The target was a DUF1330 domain-containing protein from a Gammaproteobacteria bacterium, and the binder was a nanobody, numbered here sequentially along its chain. All structures and outcomes are predictions from models and have not been checked by experiment.

Target sequence: MSAYIICDVQVKDRDYLQQYLDLSVHTLKPYGGQFLAQAGDLEIIEGDWKPGVLVIAEFPSMGKARAWYESVEYSKALKVKPLALSRNMILVDGVHRHQPP

Starting nanobody: QVKLEESGGGSVQAGGSLRLSCAASGHIYSILAMGWFRQVPGKEREGVARISSGGNITWYADSVRDRFTISQDNAKNTVYLQMNSLKLEDTAIYYCTLFYRPGPNLWGFEEVWGQGTQVTVSS

A model of the two together, with the target as the first chain:
């Protein structure tokens, strides 16, 4: 079963953003995380949601994603984050797909 | 094209030590982190250790904490793994990994892997 971190990011400052990314993006892998989307081009198909930069990461489980977010490694990036960006961030449990016999 | 060269693997008796090295070369705009994964045949790869390019952040798997030490030489784009008090369960193929930017796009990053070096621990 997989779990997903989904972030809608508004950038405040380019130099602090670089510092945040340098400290943060490599911290996911030890917890099994991988990026599925990282500031990719967006098309609004319908609705009023106008995201800034959209980031999607996959983890093996909700527990692994929480362990990453709470990790000492990531906490160093969290000290820089308020200078770099603001965001809406959710963690959502994924479906488990059954393989047909 | 970025290339990682691992060295230092081999066979050792339990309780012994080995030091792995991994040098990165090629078109690298900036390095974010280097590290090590390992894989026992038939099992998933697992993370071993990782160090940020500035050396400020290290991570170790619980199974190797206090026995393995990761370090770097930024002048040579090289990462080292000192493995002490080796156990039979440390037998695996060890892969160097690099997390880097190929260009100035702040959101552009890639991860590359070395070809692996065998570590065999015997009783």

The nanobody sat across a largely helical face of the target. In CDR3, L106, W107 and F109 covered a stretch from target R14 to V25, with W107 and F109 also reaching the neighbouring strands. Binder R101 and E111 formed salt bridges with target D22 and K29. Binder A33, R50, I57 and F99 surrounded target H26, and CDR2 extended to target E73 and K76. This design was the first baseline.

## Candidate 1

P104->E and W107->F changed CDR3, where P104 grazed target R14 and W107 lay against target L17, L21, Q38, A39 and V53. The modelled interface deteriorated sharply, and no reliable binding pose emerged. Phenylalanine may have underfilled the mostly nonpolar site, or the loop may have needed proline's rigidity.

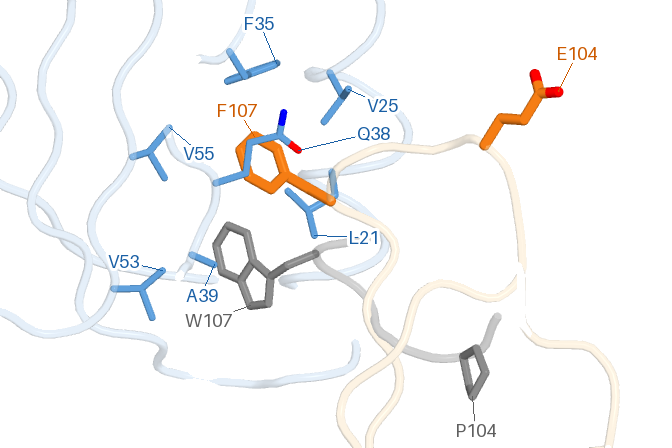
W107->F and P104->E, with old side chains in gray, new ones in orange and target residues, including L21, Q38 and V53, in blue. Here and below, any dashes link polar atoms that lie close in one sampled model; the discussion ignores those that don't recur across predictions.

## Candidate 2

L32->I altered a CDR1 residue in marginal contact with target L21, D22, V25 and H26, while R50->D replaced a CDR2 arginine resting on target H26 and P30. The modelled interface improved, and this became the baseline.

I32 packed against D22 and V25, and D50 hydrogen-bonded to H26. Binder W107 and F109 added contacts with target V55 and F35, respectively. Binder W59 gained a hydrogen bond to target E73, while N56 lost its backbone bond to target K76 and I57 left E73. A short hydrogen-bond acceptor plausibly suited the histidine better than arginine, although neither mutation was tested alone.

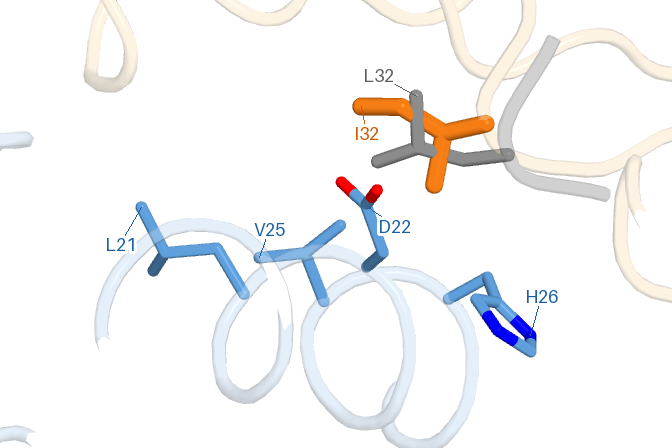
L32->I beside target L21, D22, V25 and H26.

## Candidate 3

I32->Y and I57->Y put tyrosines in place of isoleucines that touched target D22 and V25 (I32) and K76 (I57). A large deterioration followed, leaving the placement of the nanobody uncertain. Either rigid ring could have been difficult to accommodate against the target helices.

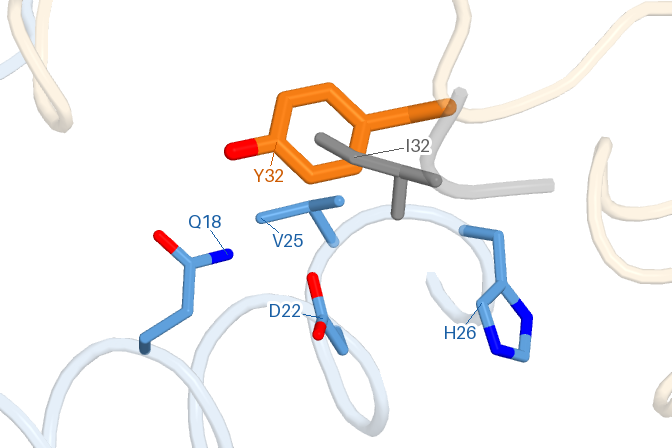
I32->Y near target Q18, D22, V25 and H26.

## Candidate 4

R101->E reversed the charge paired with target D22. W107->V shortened the residue that contacted target L17, L21, A39, V53 and V55 and made a backbone hydrogen bond to Q38. The modelled interface deteriorated severely, with no dependable pose. Glutamate would be expected to repel D22, and valine to leave much of the tryptophan's site empty.

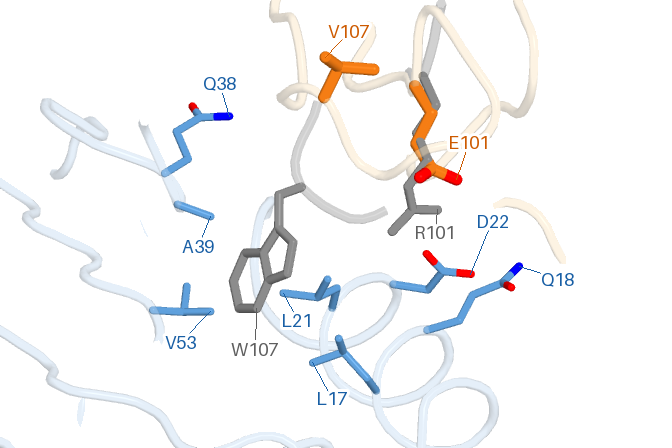
W107->V and R101->E, laid onto the baseline pose, with target L17, L21, D22 and V53.

## Candidate 5

I32->S placed a small polar residue where isoleucine met target D22 and V25, and I57->F replaced the residue against target K76. The modelled interface deteriorated.

S32 hydrogen-bonded to D22 but gave up V25, and F57 lay against target L23 instead. Binder T58 gained a backbone bond to K76, but W59 lost its hydrogen bond to target E73, and F109 lost target F35 and its backbone bond to Q38. The new polar contacts apparently did not offset these losses.

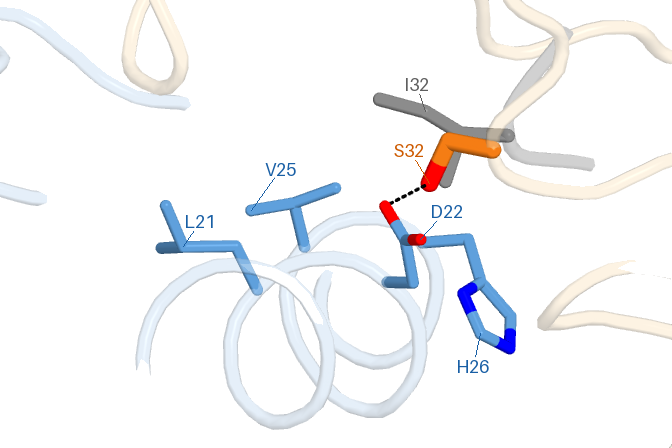
I32->S with target L21, D22, V25 and H26.

## Candidate 6

R101->P and E111->K changed the CDR3 residues that formed salt bridges with target D22 and K29. The result was a steep deterioration, and the model could not settle on a pose. Neither replacement could preserve its bridge, and lysine probably added repulsion near K29.

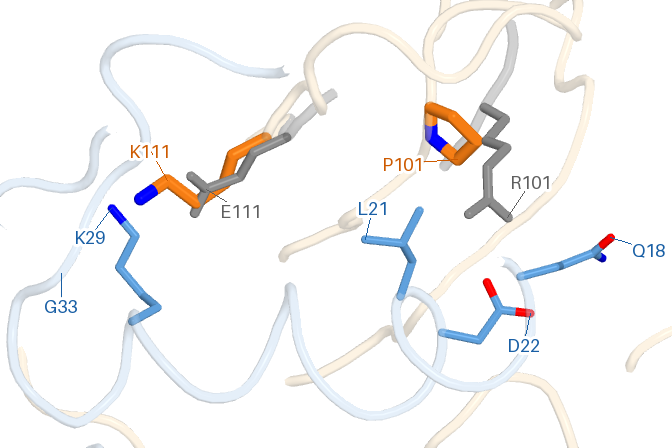
E111->K and R101->P, laid onto the baseline pose, near target D22 and K29.

## Candidate 7

A33->E enlarged a CDR1 residue lying against target H26, and E111->R replaced the salt-bridge partner of target K29. The modelled interface deteriorated greatly and had no trustworthy pose. Arginine would face a like charge, while glutamate may have crowded H26.

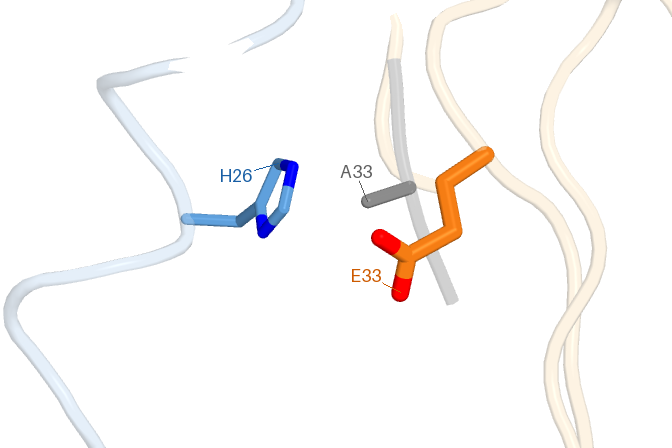
A33->E next to target H26.

## Candidate 8

L106->Y and F109->Y introduced tyrosines into CDR3. L106 had contacted target R14, L17 and Q18, and F109 had contacted V25, F35 and Q38, with a backbone bond to Q38. The deterioration was large, and no convincing pose remained. Extra bulk at 106 or a hydroxyl in the partly nonpolar site at 109 might have been responsible.

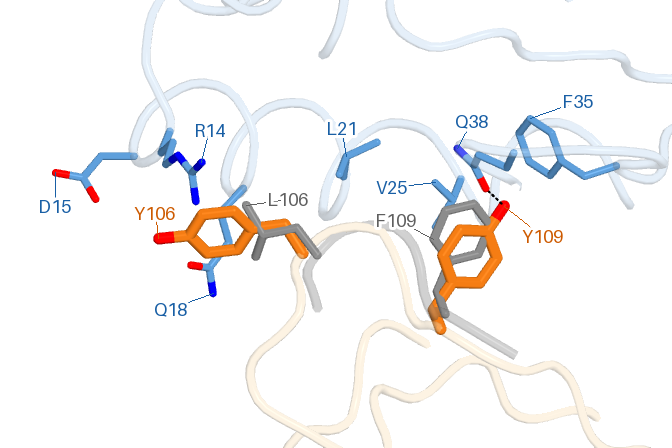
F109->Y and L106->Y among target R14, Q18, V25, F35 and Q38.

## Candidate 9

I57->W enlarged the residue against target K76, and W107->M put a flexible chain in the site lined by target L17, L21, A39, V53 and V55. The modelled interface deteriorated markedly.

M107 kept most of those neighbours but lost V55 and the backbone bond to target Q38. W57 lay against target H26, which lost its hydrogen bond to binder D50, and binder W113 left target K29. Methionine probably filled the site less completely, while W57 may have disturbed the arrangement around H26.

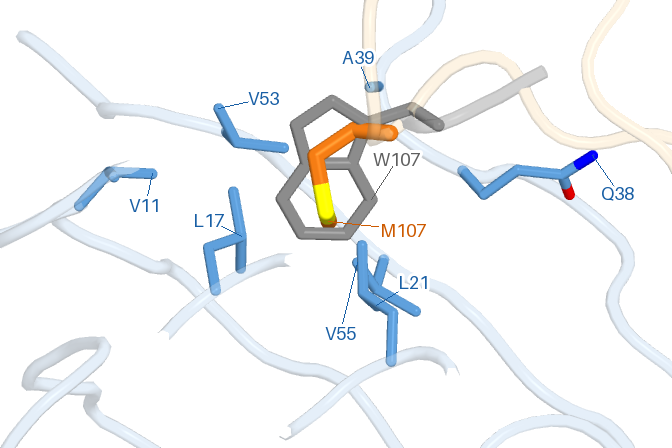
W107->M with target L17, L21, A39, V53 and V55.

## Candidate 10

L106->V shortened the side chain against target R14, L17 and Q18, and F109->Y added a hydroxyl to the ring against target V25, F35 and Q38. The modelled interface deteriorated substantially.

V106 exchanged R14 for target L21. Y109 kept its neighbours and hydrogen-bonded to Q38, but binder W107 lost its backbone bond to that residue. A small displacement of the loop was possible, though these modest changes did not fully explain the size of the decline.

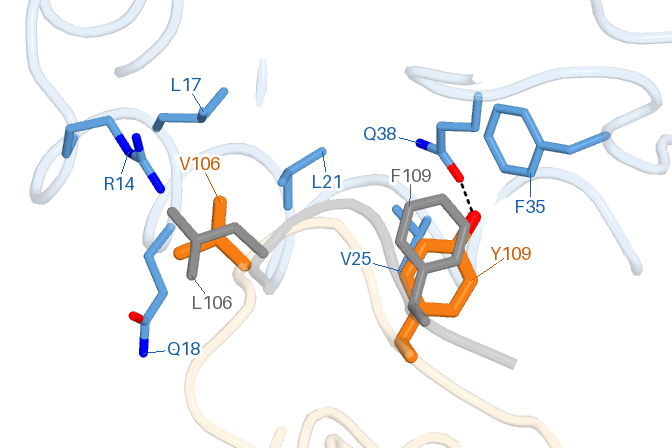
F109->Y and L106->V with target R14, L17, L21, F35 and Q38.

## Candidate 11

R101->I removed the charge facing target D22, and L106->S replaced the leucine against target R14, L17 and Q18. Here the modelled interface deteriorated heavily, without a credible pose. The loop had probably lost both a salt bridge and nonpolar coverage of the helix.

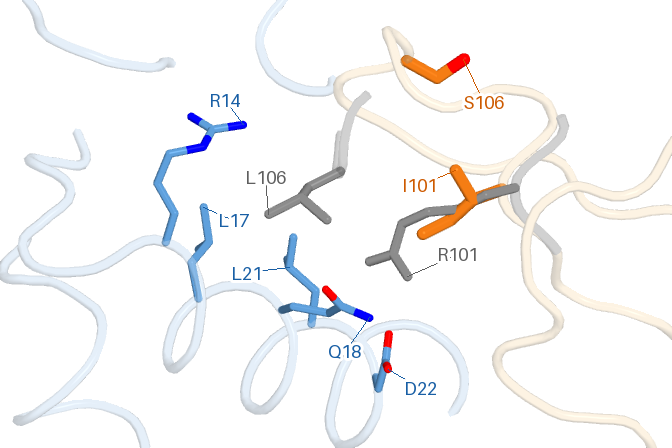
L106->S and R101->I, laid onto the baseline pose, near target R14, L17, Q18 and D22.

## Candidate 12

I32->V trimmed the residue touching target D22 and V25, and A33->S added a hydroxyl beside target H26. Together they caused a large deterioration.

V32 kept D22 but lost V25, while S33 stayed against H26. Binder W107 and F109 both lost their backbone bonds to target Q38. As with serine at 32, a shorter side chain may have left V25 poorly covered, although A33->S could also have contributed.

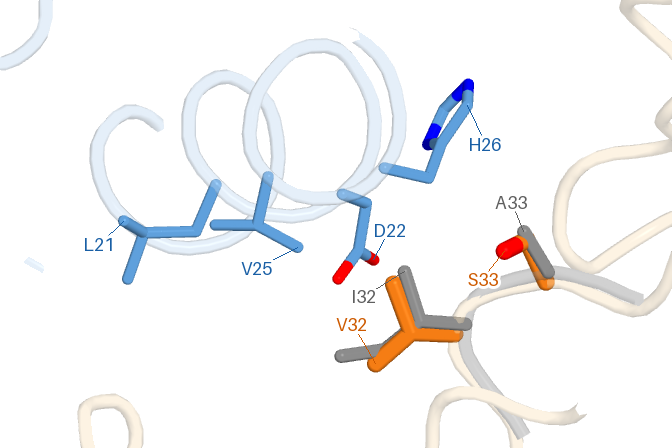
I32->V and A33->S beside target D22, V25 and H26.

## Candidate 13

I32->M changed the residue against target D22 and V25. W59->N replaced a CDR2 tryptophan that contacted target P30 and E73 and hydrogen-bonded to E73. The modelled interface improved greatly, and both mutations entered the baseline.

M32 reached target L21 while retaining D22 and V25. N59 stayed against E73 and hydrogen-bonded to target K76. Binder T58 gained a backbone bond to K76, and D50 now also packed against target H26. Methionine's flexible, unbranched chain probably fitted along the helix, and a small amide plausibly suited the charged E73 and K76 patch. Their separate contributions were not resolved.

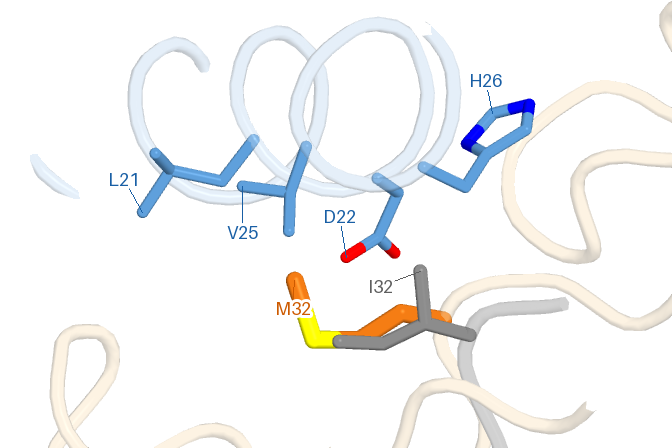
I32->M with target L21, D22, V25 and H26.

## Candidate 14

S52->L and S53->Y enlarged adjacent CDR2 serines. S52 had hydrogen-bonded to the backbone of target D22 and touched L23, whereas S53 only brushed D22. The modelled interface deteriorated considerably.

L52 contacted target L23 and H26 but could not make the hydrogen bond, and Y53 found no lasting partner. Binder T58 also lost its bond to target K76. A small hydroxyl-bearing residue at 52 seemed better suited to approaching the helix backbone.

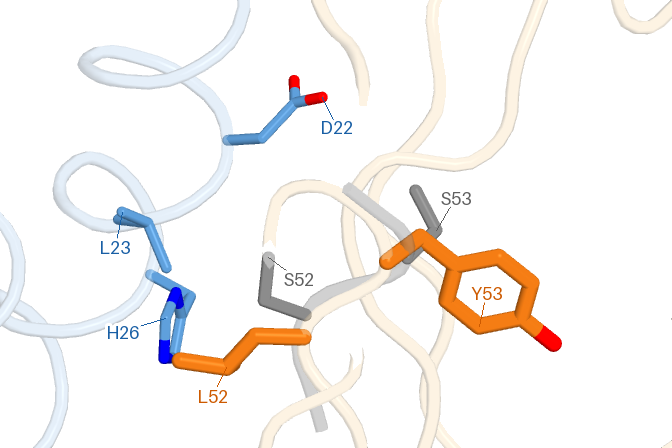
S52->L and S53->Y near target D22, L23 and H26.

## Candidate 15

S52->H replaced the serine bonded to the backbone of target D22, and F109->L removed the ring against target V25, F35 and Q38. This pair brought a severe deterioration and an unresolved pose. Histidine may have been too large for the serine's site, and leucine would offer F35 no aromatic partner.

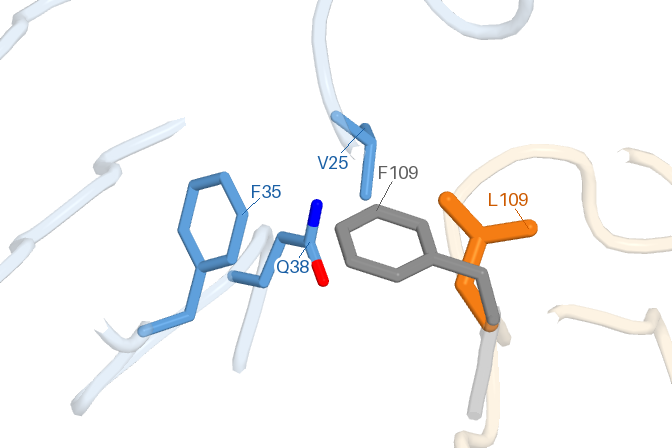
F109->L with target V25, F35 and Q38.

## Candidate 16

W107->F reduced the ring system among target L17, L21, A39, V53 and V55, while G108->Y added bulk at a position that just reached target Q38. The modelled interface deteriorated sharply, and the pose became unreliable. Poorer filling at 107 was again plausible, as was crowding by the tyrosine.

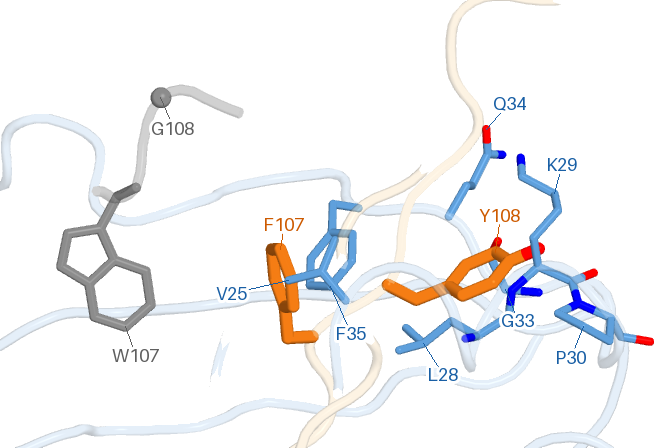
W107->F and G108->Y, laid onto the baseline pose, with target V25, K29 and F35.

## Candidate 17

F99->Y added a hydroxyl to the CDR3 ring against target V25 and H26, and L106->F enlarged the residue against target R14, L17 and Q18. The deterioration was pronounced, with no well-defined pose. Like tyrosine, phenylalanine may have fitted poorly at 106, though this pair alone could not assign the cause.

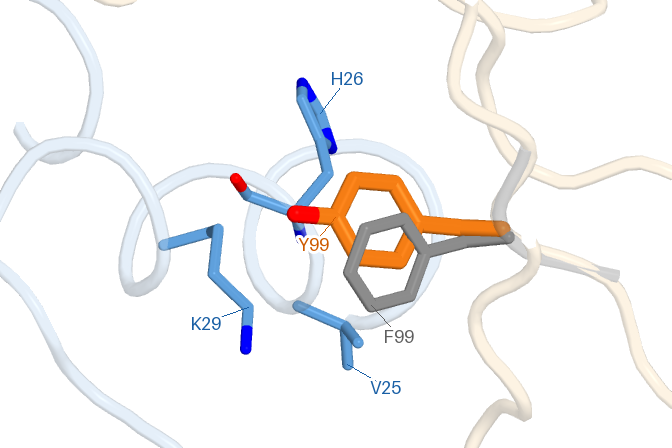
F99->Y, laid onto the baseline pose, beside target V25, H26 and K29.

## Candidate 18

F99->Y, at the site against target V25 and H26, was combined with G108->N, at the glycine skimming target Q38. The modelled interface was essentially unchanged, and the baseline was retained.

Y99 kept the same neighbours, and N108 made no persistent target contact. Tyrosine therefore appeared tolerated at 99, suggesting that L106->F was the main problem in candidate 17.

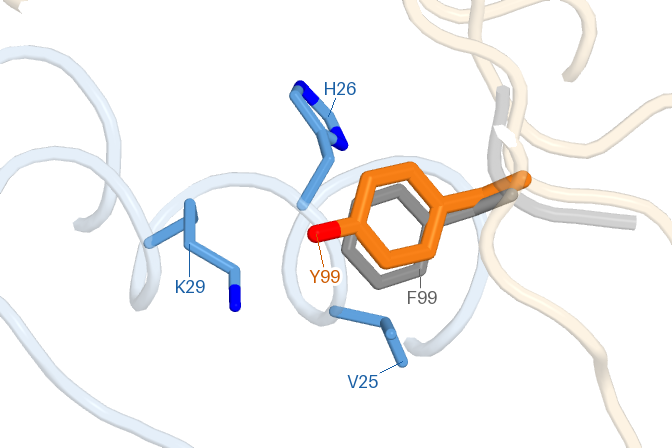
F99->Y with target V25, H26 and K29.

## Final design and target preferences

Candidate 13 was the best design overall. It differed from the start by L32->M, R50->D and W59->N, and its modelled interface was greatly improved and confidently predicted.

Final nanobody: QVKLEESGGGSVQAGGSLRLSCAASGHIYSIMAMGWFRQVPGKEREGVADISSGGNITNYADSVRDRFTISQDNAKNTVYLQMNSLKLEDTAIYYCTLFYRPGPNLWGFEEVWGQGTQVTVSS

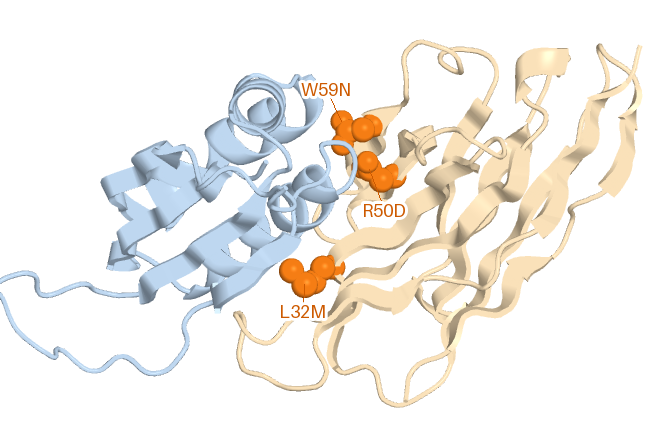
The final complex, with the target in pale blue, the binder in pale orange and side chains that differ from the start as orange spheres.

Because mutations were made in pairs, preferences at individual positions remained inferences. The predictions favored a nonpolar CDR3 core, with binder W107 filling the site among target L17, L21, A39, V53 and V55, L106 along the helix, and F109 against V25 and F35. Backbone bonds from W107 and F109 to target Q38 accompanied this packing. They also favored complementary charges, with binder R101 opposite target D22 and E111 opposite K29.

In CDR1, the predictions favored a long, flexible nonpolar residue at 32 covering target L21 and V25, and alanine at 33 beside H26, where phenylalanine or tyrosine at CDR3 position 99 also fitted. In CDR2, they favored small polar side chains: D50 for target H26, S52 for the D22 backbone and N59 for K76.

The predictions disfavored designs that shrank W107, replaced L106 or F109, or removed either salt bridge. Designs with short or aromatic residues at 32, bulkier residues at 33 or 52, or aromatic rings at 57 also fared poorly.